# Designing a minibinder against a uracil DNA glycosylase superfamily protein

An arginine on a loop marks this binding site, offering both a long side chain to pack against and a charged tip for hydrogen bonds. It belongs to the target, a uracil DNA glycosylase superfamily protein from Rhodobacterales. Nothing here is measured; all structures and binding outcomes are computed.

Target sequence: MSDLETQLADIIGRPSTQRPFVCQGHPSSCDIWIVGYNAATTGGDWWRFWSTDKGFDLVSWRRDYDAERAARGKGPSATRRRIDRIKKQVPHVLETNIFATPSTEMANMPKSRTDTFDFLLATCKPRVIVAHGIPAAKHLASWNAGRLITCPHLSRAGYLVVDNVIEKLQTN

Starting binder, 78 residues: DFDLEFDDDEDIDDPAVLRRFLRRAFREYRRQNGGATPREAARAIARYLYGGLADEPTPLEREMARELERVFRRIERE

Here is the predicted structure of the unmutated complex.
């Protein structure tokens, strides 16, 4: 069992309704992170998509996301569509947030609850981070272990903005 | 800095959605910054929609600020 799995379980618990990240496979294999401020939903126990041997099961997670949205008569959110657009053009993307807690509760959350994100960053060491929205960008302003790309929050980023981010990701 | 809630179930690439957002943003910016001109509001809102963390506006941000200024001058005349 990897040190990451054990240490993450110590930080977020197991089971956990937090969403520390989503990606296909192991987070250390993801060179590019898309980082927002806080998670939109928790969707029950995050660990049900995780296995020691295979890492995170993005396909099953996305199926549950789509089913939950469809039960409310909705398609993917604007944020999800922008992330999907980026992921079509670049491989090995991890999605995470500065806070693993639902966005509807962020007004009441202590600002210092970034320990999950900070642990993952120190452990996985991505090459590139796309920080969307000012709070995420400010949290990462002093990060210099890789390349930081900033943009407006993806919920309100038009495809012109998203395509600019994709271009930056593809040109080093 | 200027901030305005946006419904994540709407799409800002829809022209009608963008138009409604821009009217609301212009009104709210001027409410927060009394006497703001269309040019000042356009620069702030272009930063909000197209900018990053850096202080210097990007070429995209500058181009969009010019377009938004024209839109806000038209709204002001209504």
């Amino acid at each position: 069992m990897s040190d990451l799995e054990t240490q993450l379980a110590d930080i977020i618990g197991r089971p956990s309704t937090q969403r520390p990240f989503v990606c296909q496979g192991h987070p250390s294999s993801c060179d590019i992170w898309i980082v927002g401020y806080n998670a939109a939903t928790t969707g029950g126990d995050w660990w049900r998509f995780w296995s020691t041997d295979k890492g995170f099961d993005l396909v099953s997670w996305r199926r549950d996301y789509d089913a939950e949205r469809a039960a409310r008569g909705k398609g993917p959110s604007a944020t999800r569509r922008r992330i999907d657009r980026i992921k079509k053009q670049v491989p090995h993307v991890l999605e995470t947030n500065i806070f693993a807690t639902p966005s509807t509760e962020m007004a009441n959350m202590p600002k210092s609850r970034t320990d999950t994100f900070d642990f993952l960053l120190a452990t996985c060491k991505p090459r590139v981070i796309v920080a969307h929205g000012i709070p995420a960008a400010k949290h990462l302003a002093s990060w210099n272990a890789g390349r930081l790309i900033t943009c407006p929050h993806l919920s309100r980023a038009g495809y012109l903005v998203v395509d600019n981010v994709i271009e930056k990701l593809q040109t080093n | 800095d200027f901030d305005l809630e946006f419904d994540d179930d709407e799409d800002i690439d829809d022209p009608a959605v963008l138009r409604r957002f821009l009217r609301r943003a212009f009104r709210e910016y001027r409410r927060q910054n009394g006497g703001a001109t269309p040019r000042e509001a356009a620069r702030a809102i272009a930063r909000y929609l197209y900018g990053g963390l850096a202080d210097e506006p990007t070429p995209l941000e500058r181009e969009m600020a010019r377009e938004l200024e024209r839109v806000f001058r038209r709204i002001e005349r209504e």

The arginine is target Arg156. Each round makes replacements in the baseline, the best binder so far. Residues belong to the binder unless marked as the target's.

## Round 1: D1F, G51E, L60W

Problem: Loop residue Asp1 grazes target Ile134, loop residue Gly51 grazes target Cys151 and Pro152, and Leu60 in helix 3 rests on target Leu160. True or false: D1F, G51E and L60W would boost predicted affinity.

Solution: False; predicted affinity falls sharply, and no reliable pose emerges. Three larger side chains may crowd the interface.

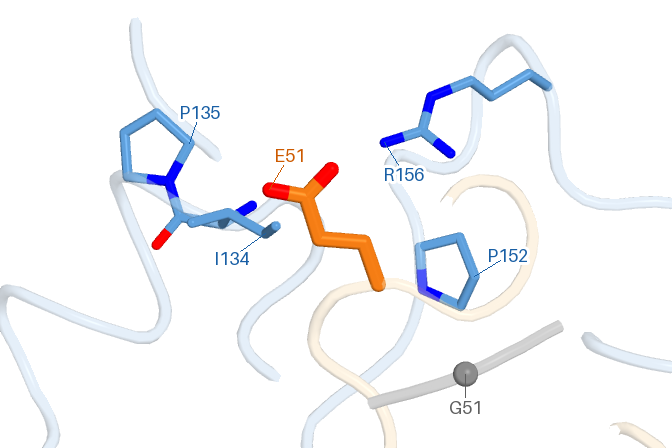
G51E laid onto the baseline pose, with the old residue gray, the new orange, and target Ile134, Pro152 and Arg156 blue. Each close-up shows one of several predicted models, with close polar atoms joined by dashes; the discussion ignores those that don't recur across predictions.

## Round 2: R19E, G52T, L60E

Problem: Arg19 in helix 1 has no lasting target contact, loop residue Gly52 brushes target Thr150, and Leu60 meets target Leu160. Should R19E, G52T and L60E be considered a predicted gain of binding?

Solution: No, the variant loses much of its predicted binding and has no dependable pose. A charge may be unwelcome beside hydrophobic target Leu160, though that replacement is not tested alone.

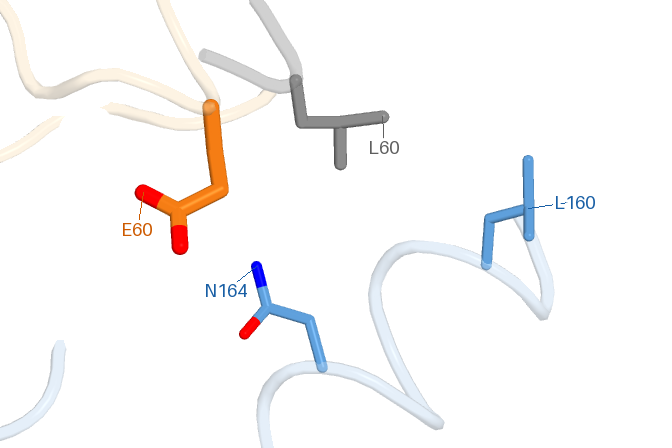
L60E with target Leu160 and Asn164.

## Round 3: F6M, D9Q, E10A

Problem: In the N-terminal loop, Phe6 lies against target Ser155 and Arg156, Asp9 salt-bridges target Arg69 and Lys74, and Glu10 skims target Ala78 and Arg81. What would you expect F6M, D9Q and E10A to do to binding strength?

Solution: They are predicted to weaken it greatly, leaving the binder's placement uncertain. Removing two acids probably reduces attraction to this basic patch, and losing the ring may also matter.

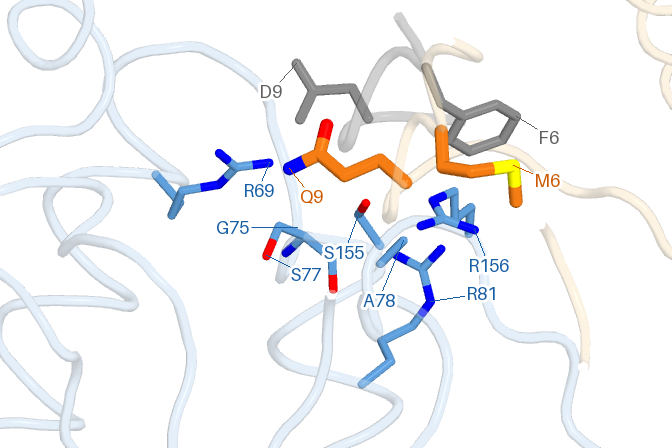
D9Q and F6M laid onto the baseline pose, with target Arg69, Ser155 and Arg156.

## Round 4: G52A, L53Y

Problem: Gly52 brushes target Thr150. Its loop neighbor Leu53 packs against target Ala137 and Thr150, hydrogen-bonding the latter through its own backbone. Is predicted binding impaired by G52A and L53Y?

Solution: Not at all; predicted binding is enhanced, and this becomes the baseline. Ala52 now supplies the backbone bond to target Thr150, while Tyr53 covers target Ile134, Cys151 and Pro152 and hydrogen-bonds target Arg156. Leu49 gains packing against that arginine, though Tyr48 loses its backbone bond to it. Tyrosine plausibly suits a nonpolar patch with a polar edge, but the replacements share the credit.

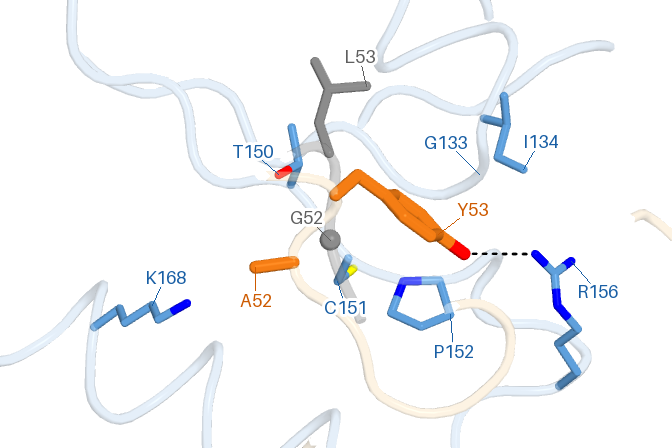
L53Y and G52A with target Ile134, Thr150, Pro152 and Arg156.

## Round 5: F6K, D8Q, D11E

Problem: Phe6 meets target Ser155 and Arg156. In the same loop, Asp8 hydrogen-bonds target Ala78 and Thr79, and Asp11 salt-bridges target Arg81 and Arg82. Are F6K, D8Q and D11E expected to make the binder stickier?

Solution: No, it is predicted to be far less sticky, with no trustworthy pose. Lysine may repel target Arg156, and the longer side chains at 8 and 11 may misalign polar contacts.

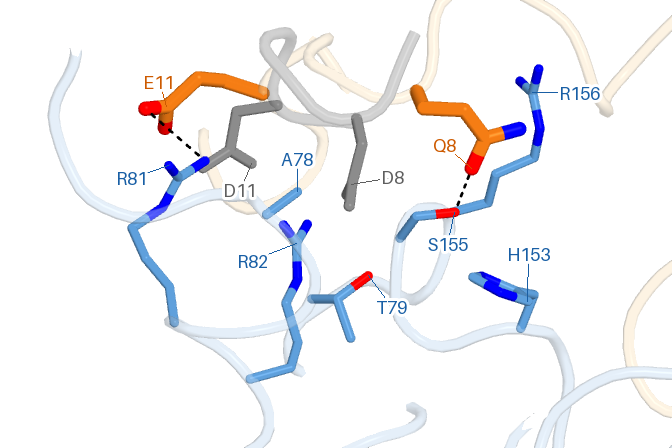
D8Q and D11E with target Ala78, Thr79, Arg81 and Arg82.

## Round 6: E5P, D13E, R70A

Problem: Loop residue Asp13 salt-bridges target Arg82, packs against target Gly158 and Tyr159, and hydrogen-bonds the latter's backbone. Glu5 in that loop and Arg70 in helix 3 lack stable target contacts. True or false: with E5P, D13E and R70A, the modelled binder no longer binds as well as the baseline.

Solution: False; it is predicted to bind better, and all three are kept. Glu13 retains the contacts with target Gly158 and Tyr159 but drops the salt bridge. Tyr48 regains its backbone bond to target Arg156, Tyr50 leaves target Val161, and Pro5 and Ala70 have no steady partners. These contacts do not clearly explain the gain.

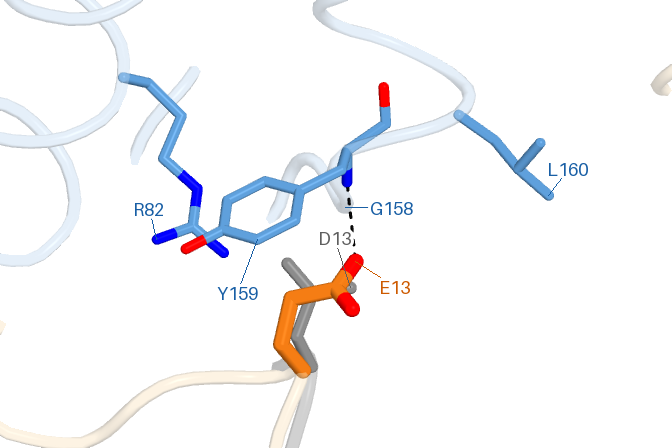
D13E with target Arg82, Gly158 and Tyr159.

## Round 7: E13K, A52I

Problem: Glu13 holds target Gly158 and Tyr159, and the Ala52 backbone bonds to target Thr150. True or false: E13K and A52I would boost computed affinity.

Solution: False; computed affinity drops steeply, and the pose is unresolved. Lysine cannot accept a hydrogen bond as glutamate does and may repel target Arg82. Isoleucine, branched near the backbone like the earlier Thr52, may strain its loop.

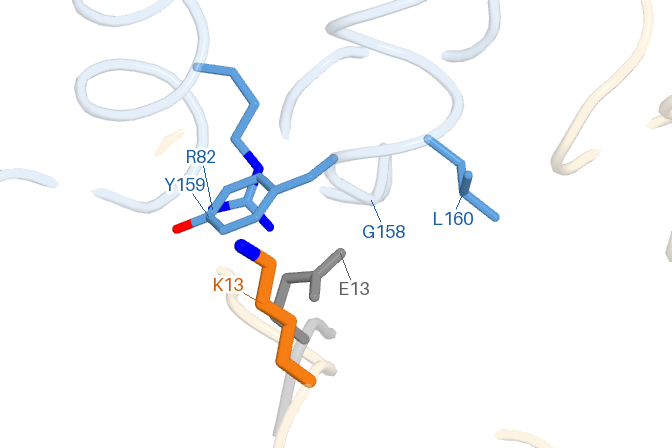
E13K laid onto the baseline pose, with target Arg82, Gly158 and Tyr159.

## Round 8: D1N, Y48W, L49Y

Problem: In this baseline, Asp1 touches target Ile134 and salt-bridges target Lys138. Tyr48 and Leu49 in helix 2 press against target Arg156, with Tyr48 adding a backbone hydrogen bond. Do D1N, Y48W and L49Y make a predicted gain-of-binding variant?

Solution: No, predicted binding suffers heavily. Asn1 disengages, although both new rings contact target Arg156 and Tyr49 also reaches target Pro152. Tyr50 and Tyr53 pick up contacts, but Ala52 loses its bond to target Thr150 and Glu13 leaves target Gly158. The added bulk may displace useful neighbors.

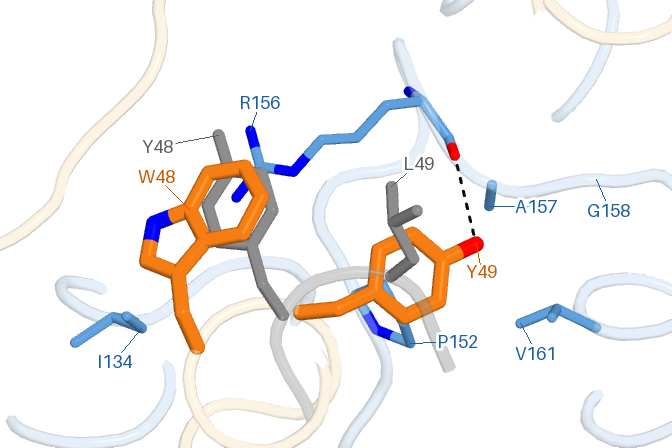
L49Y and Y48W with target Pro152 and Arg156.

## Round 9: I12F, E13Q

Problem: Loop residue Ile12 leans on target Arg156, and Glu13 engages target Gly158 and Tyr159. What, if anything, would you expect I12F and E13Q to do to binding?

Solution: Weaken it considerably, according to the prediction. The binder adopts a different pose, with Phe12 on target Arg156 and Gln13 moving to target Ala78 and Arg81. Extra bulk or lost charge may dislodge the loop.

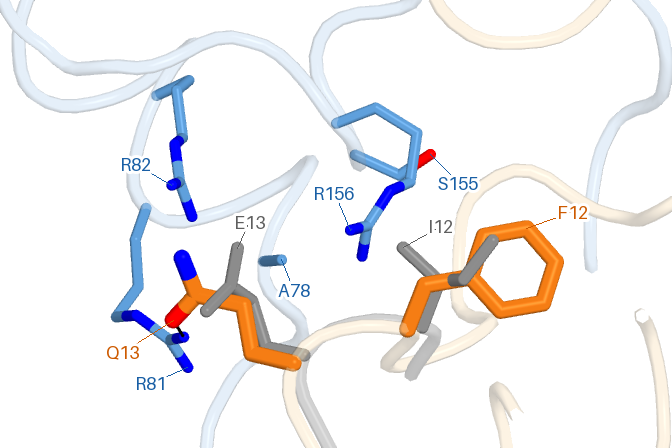
E13Q and I12F with target Ala78, Arg81 and Arg156, the old binder laid onto the new pose.

## Round 10: L49F, L60I

Problem: Leu49 packs against target Arg156, while Leu60 now only grazes target Val161. Is modelled binding impaired by L49F and L60I?

Solution: Yes, modelled binding is badly impaired, and no convincing pose appears. A ring at 49 may be too bulky, and isoleucine generally suits helices less well than leucine.

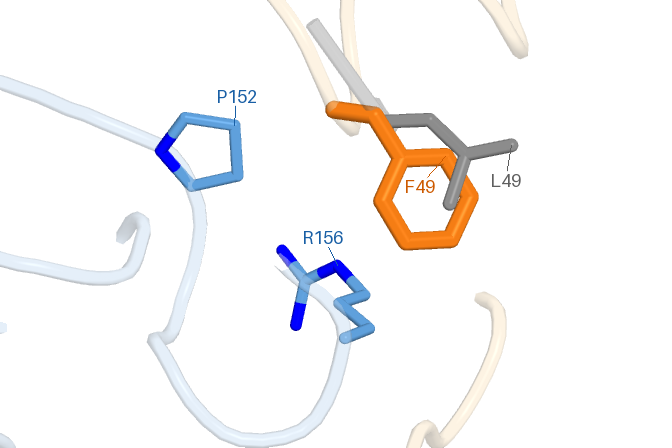
L49F laid onto the baseline pose, with target Pro152 and Arg156.

## Round 11: L18Q, Q32R, A52E

Problem: Leu18 and Gln32 in helix 1 make no persistent target contact, and the Ala52 backbone bonds to target Thr150. Are L18Q, Q32R and A52E expected to make the binder stickier?

Solution: Yes, it is predicted to be stickier, and it becomes the baseline. Glu52 keeps the backbone bond, packs against target Thr150 and salt-bridges target Lys168. Tyr50 returns to target Val161, while Ile12 loosens from target Arg156 and Tyr53 from target Gly133. The new charge pair is a plausible cause, though the helix 1 replacements may contribute.

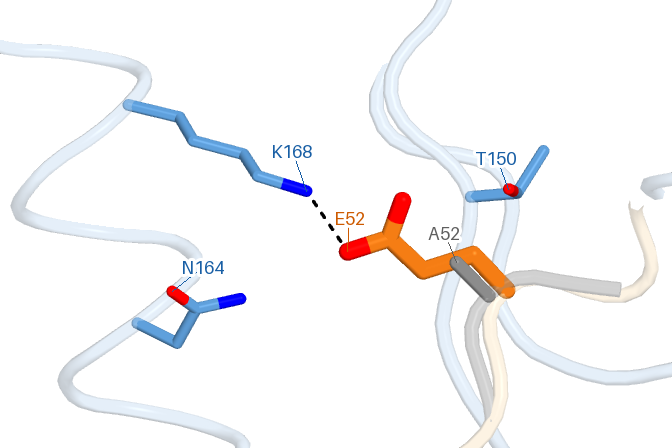
A52E with target Thr150, Asn164 and Lys168.

## Round 12: E13A, G51N, L60H

Problem: Glu13 holds target Gly158 and Tyr159, Gly51 skims target Cys151 and Pro152, and Leu60 brushes target Leu160. True or false: with E13A, G51N and L60H, predicted binding falls short of the baseline.

Solution: True, it is predicted to bind much less well. Ala13 keeps only packing against target Tyr159, Asn51 and His60 find no steady partner, and Tyr53 leaves target Ile134. Contacts gained by Asp8 and Ile12 apparently cannot compensate. The lost hydrogen bond at 13 is one likely cost.

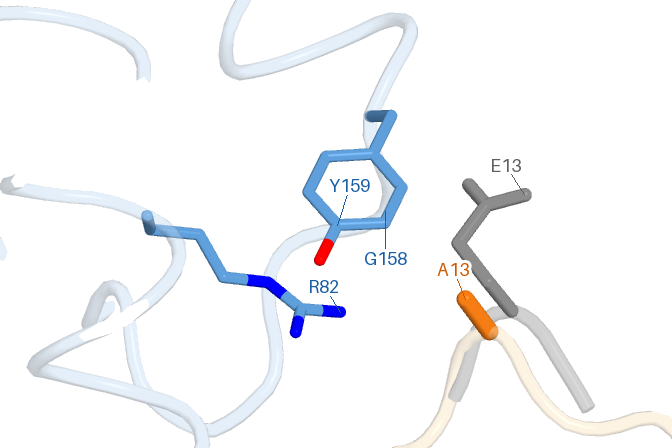
E13A with target Arg82, Gly158 and Tyr159.

## Round 13: E52G, Y53D

Problem: Glu52 engages target Thr150 and Lys168, while Tyr53 contacts target Ile134, Cys151, Pro152 and Arg156. True or false: E52G and Y53D would raise predicted affinity.

Solution: False; predicted affinity plunges. Gly52 hardly reaches target Thr150, Asp53 takes over the packing there and the bridge to target Lys168, and Tyr48 loses its backbone bond to target Arg156. Relocating the charge apparently cannot make up for losing the tyrosine's contacts.

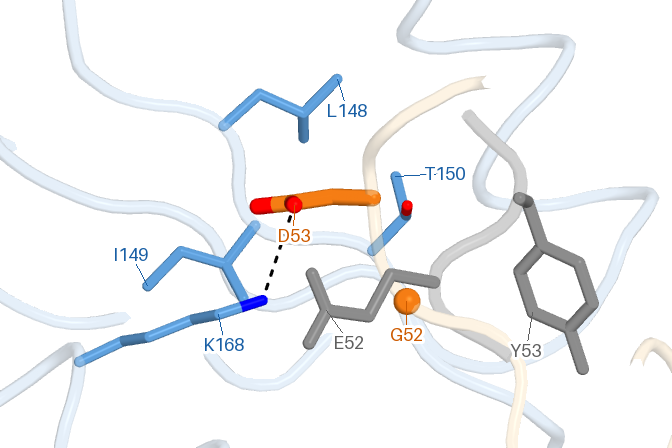
Y53D and E52G with target Thr150 and Lys168, the old binder laid onto the new pose.

## Round 14: D9N, L49Y

Problem: Asp9 salt-bridges target Arg69 and Lys74, and Leu49 rests on target Arg156. Should D9N with L49Y count as a predicted gain of binding?

Solution: No, the predicted loss is large, and the pose shifts. Asn9 touches target Lys74 and bonds to the target Gly75 backbone but forms neither bridge. Tyr49 engages target His153 and Arg156. Despite gains elsewhere, including a bridge from Glu13 to target Arg82, Asp8 loses hydrogen bonds to target Ala78 and Thr79. Either replacement could unseat the acidic loop.

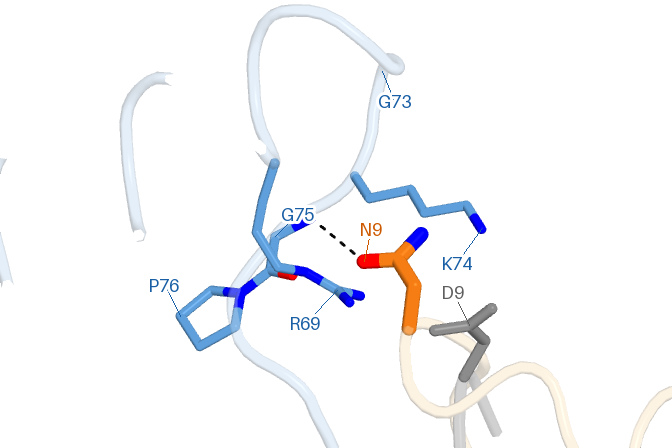
D9N with target Arg69, Lys74 and Gly75.

## Round 15: I12P, E13K, L49P

Problem: Ile12 lightly touches target Arg82 and Arg156 through Gly158, Glu13 holds target Gly158 and Tyr159, and Leu49 meets target Arg156. How would you expect I12P, E13K and L49P to affect binding strength?

Solution: They are predicted to weaken it severely, with no credible placement. Proline may disrupt helix 2 or constrain the loop, and lysine again puts positive charge near target Arg82.

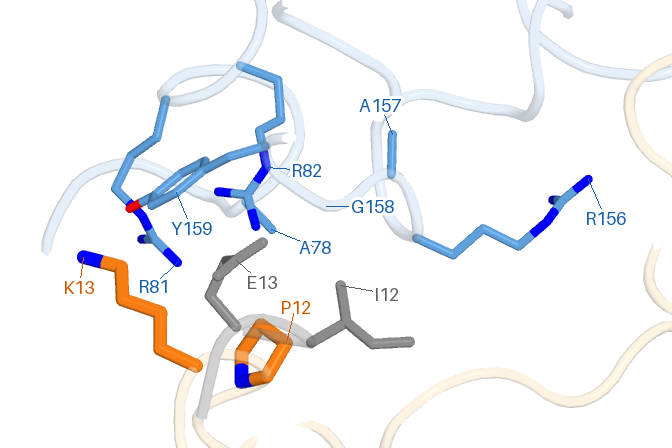
E13K and I12P laid onto the baseline pose, with target Arg82, Arg156 and Tyr159.

## Round 16: E13D, Y48E, L68Y

Problem: Glu13 contacts target Gly158 and Tyr159, Tyr48 packs against and hydrogen-bonds target Arg156, and Leu68 in helix 3 has no regular target partner. Is computed binding impaired by E13D, Y48E and L68Y?

Solution: Yes, computed binding is greatly impaired, and the pose is uncertain. Since earlier baselines accommodate Asp13, the likelier causes are losing the ring against target Arg156 or disturbing the fold with Tyr68.

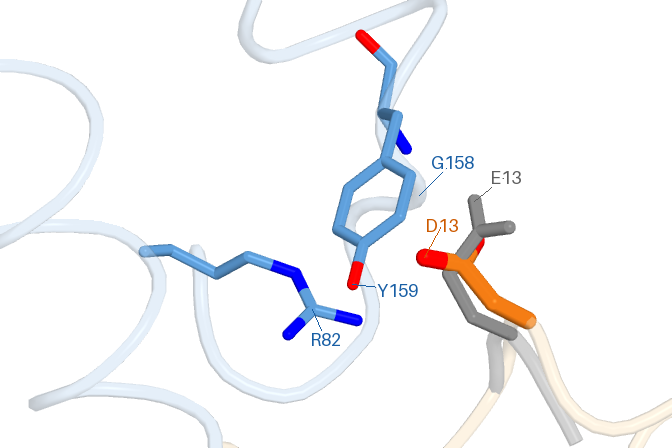
E13D laid onto the baseline pose, with target Arg82, Gly158 and Tyr159.

## The resulting design

The best design comes from round 11 and differs from the start by E5P, D13E, L18Q, Q32R, G52E, L53Y and R70A. It is predicted to bind far better than the starting binder, with a confidently modelled interface.

Final sequence: DFDLPFDDDEDIEDPAVQRRFLRRAFREYRRRNGGATPREAARAIARYLYGEYADEPTPLEREMARELEAVFRRIERE

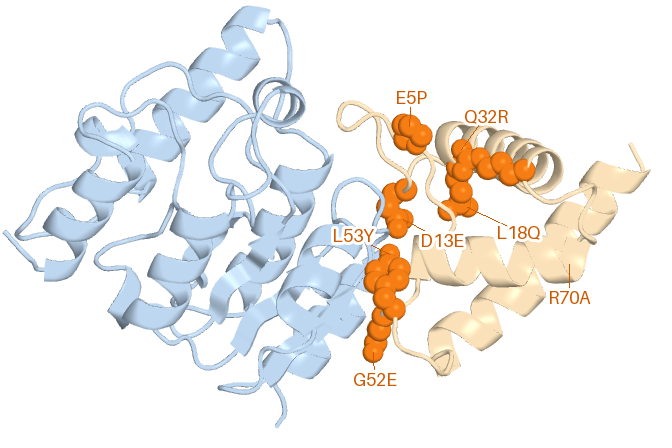
The final complex, with the target pale blue, the binder pale orange and side chains that differ from the start as orange spheres.

## What does this target want from a binder?

Because replacements come in groups, preferences at single positions are inferences.

The predictions favor an acidic N-terminal loop: Asp8 hydrogen-bonding target Ala78 and Thr79, Asp9 pairing with target Arg69 and Lys74, Asp11 pairing with target Arg81 and Arg82, and an acid at 13 reaching the target Tyr159 backbone.

Around target Arg156, they favor aromatic and aliphatic packing from Phe6, Tyr48 and Leu49. Tyr53 hydrogen-bonds that arginine while covering target Ile134, Cys151 and Pro152, and Glu52 links target Thr150 and Lys168. Tyr50 and Met64 supply hydrophobic contact with target Val161 and Leu160, respectively.

The predictions disfavor variants that neutralize or reverse the contacting acids, put rings or proline at 49, place threonine or isoleucine at 52, or give up Phe6, Tyr48, Gly51, Tyr53 or Leu60.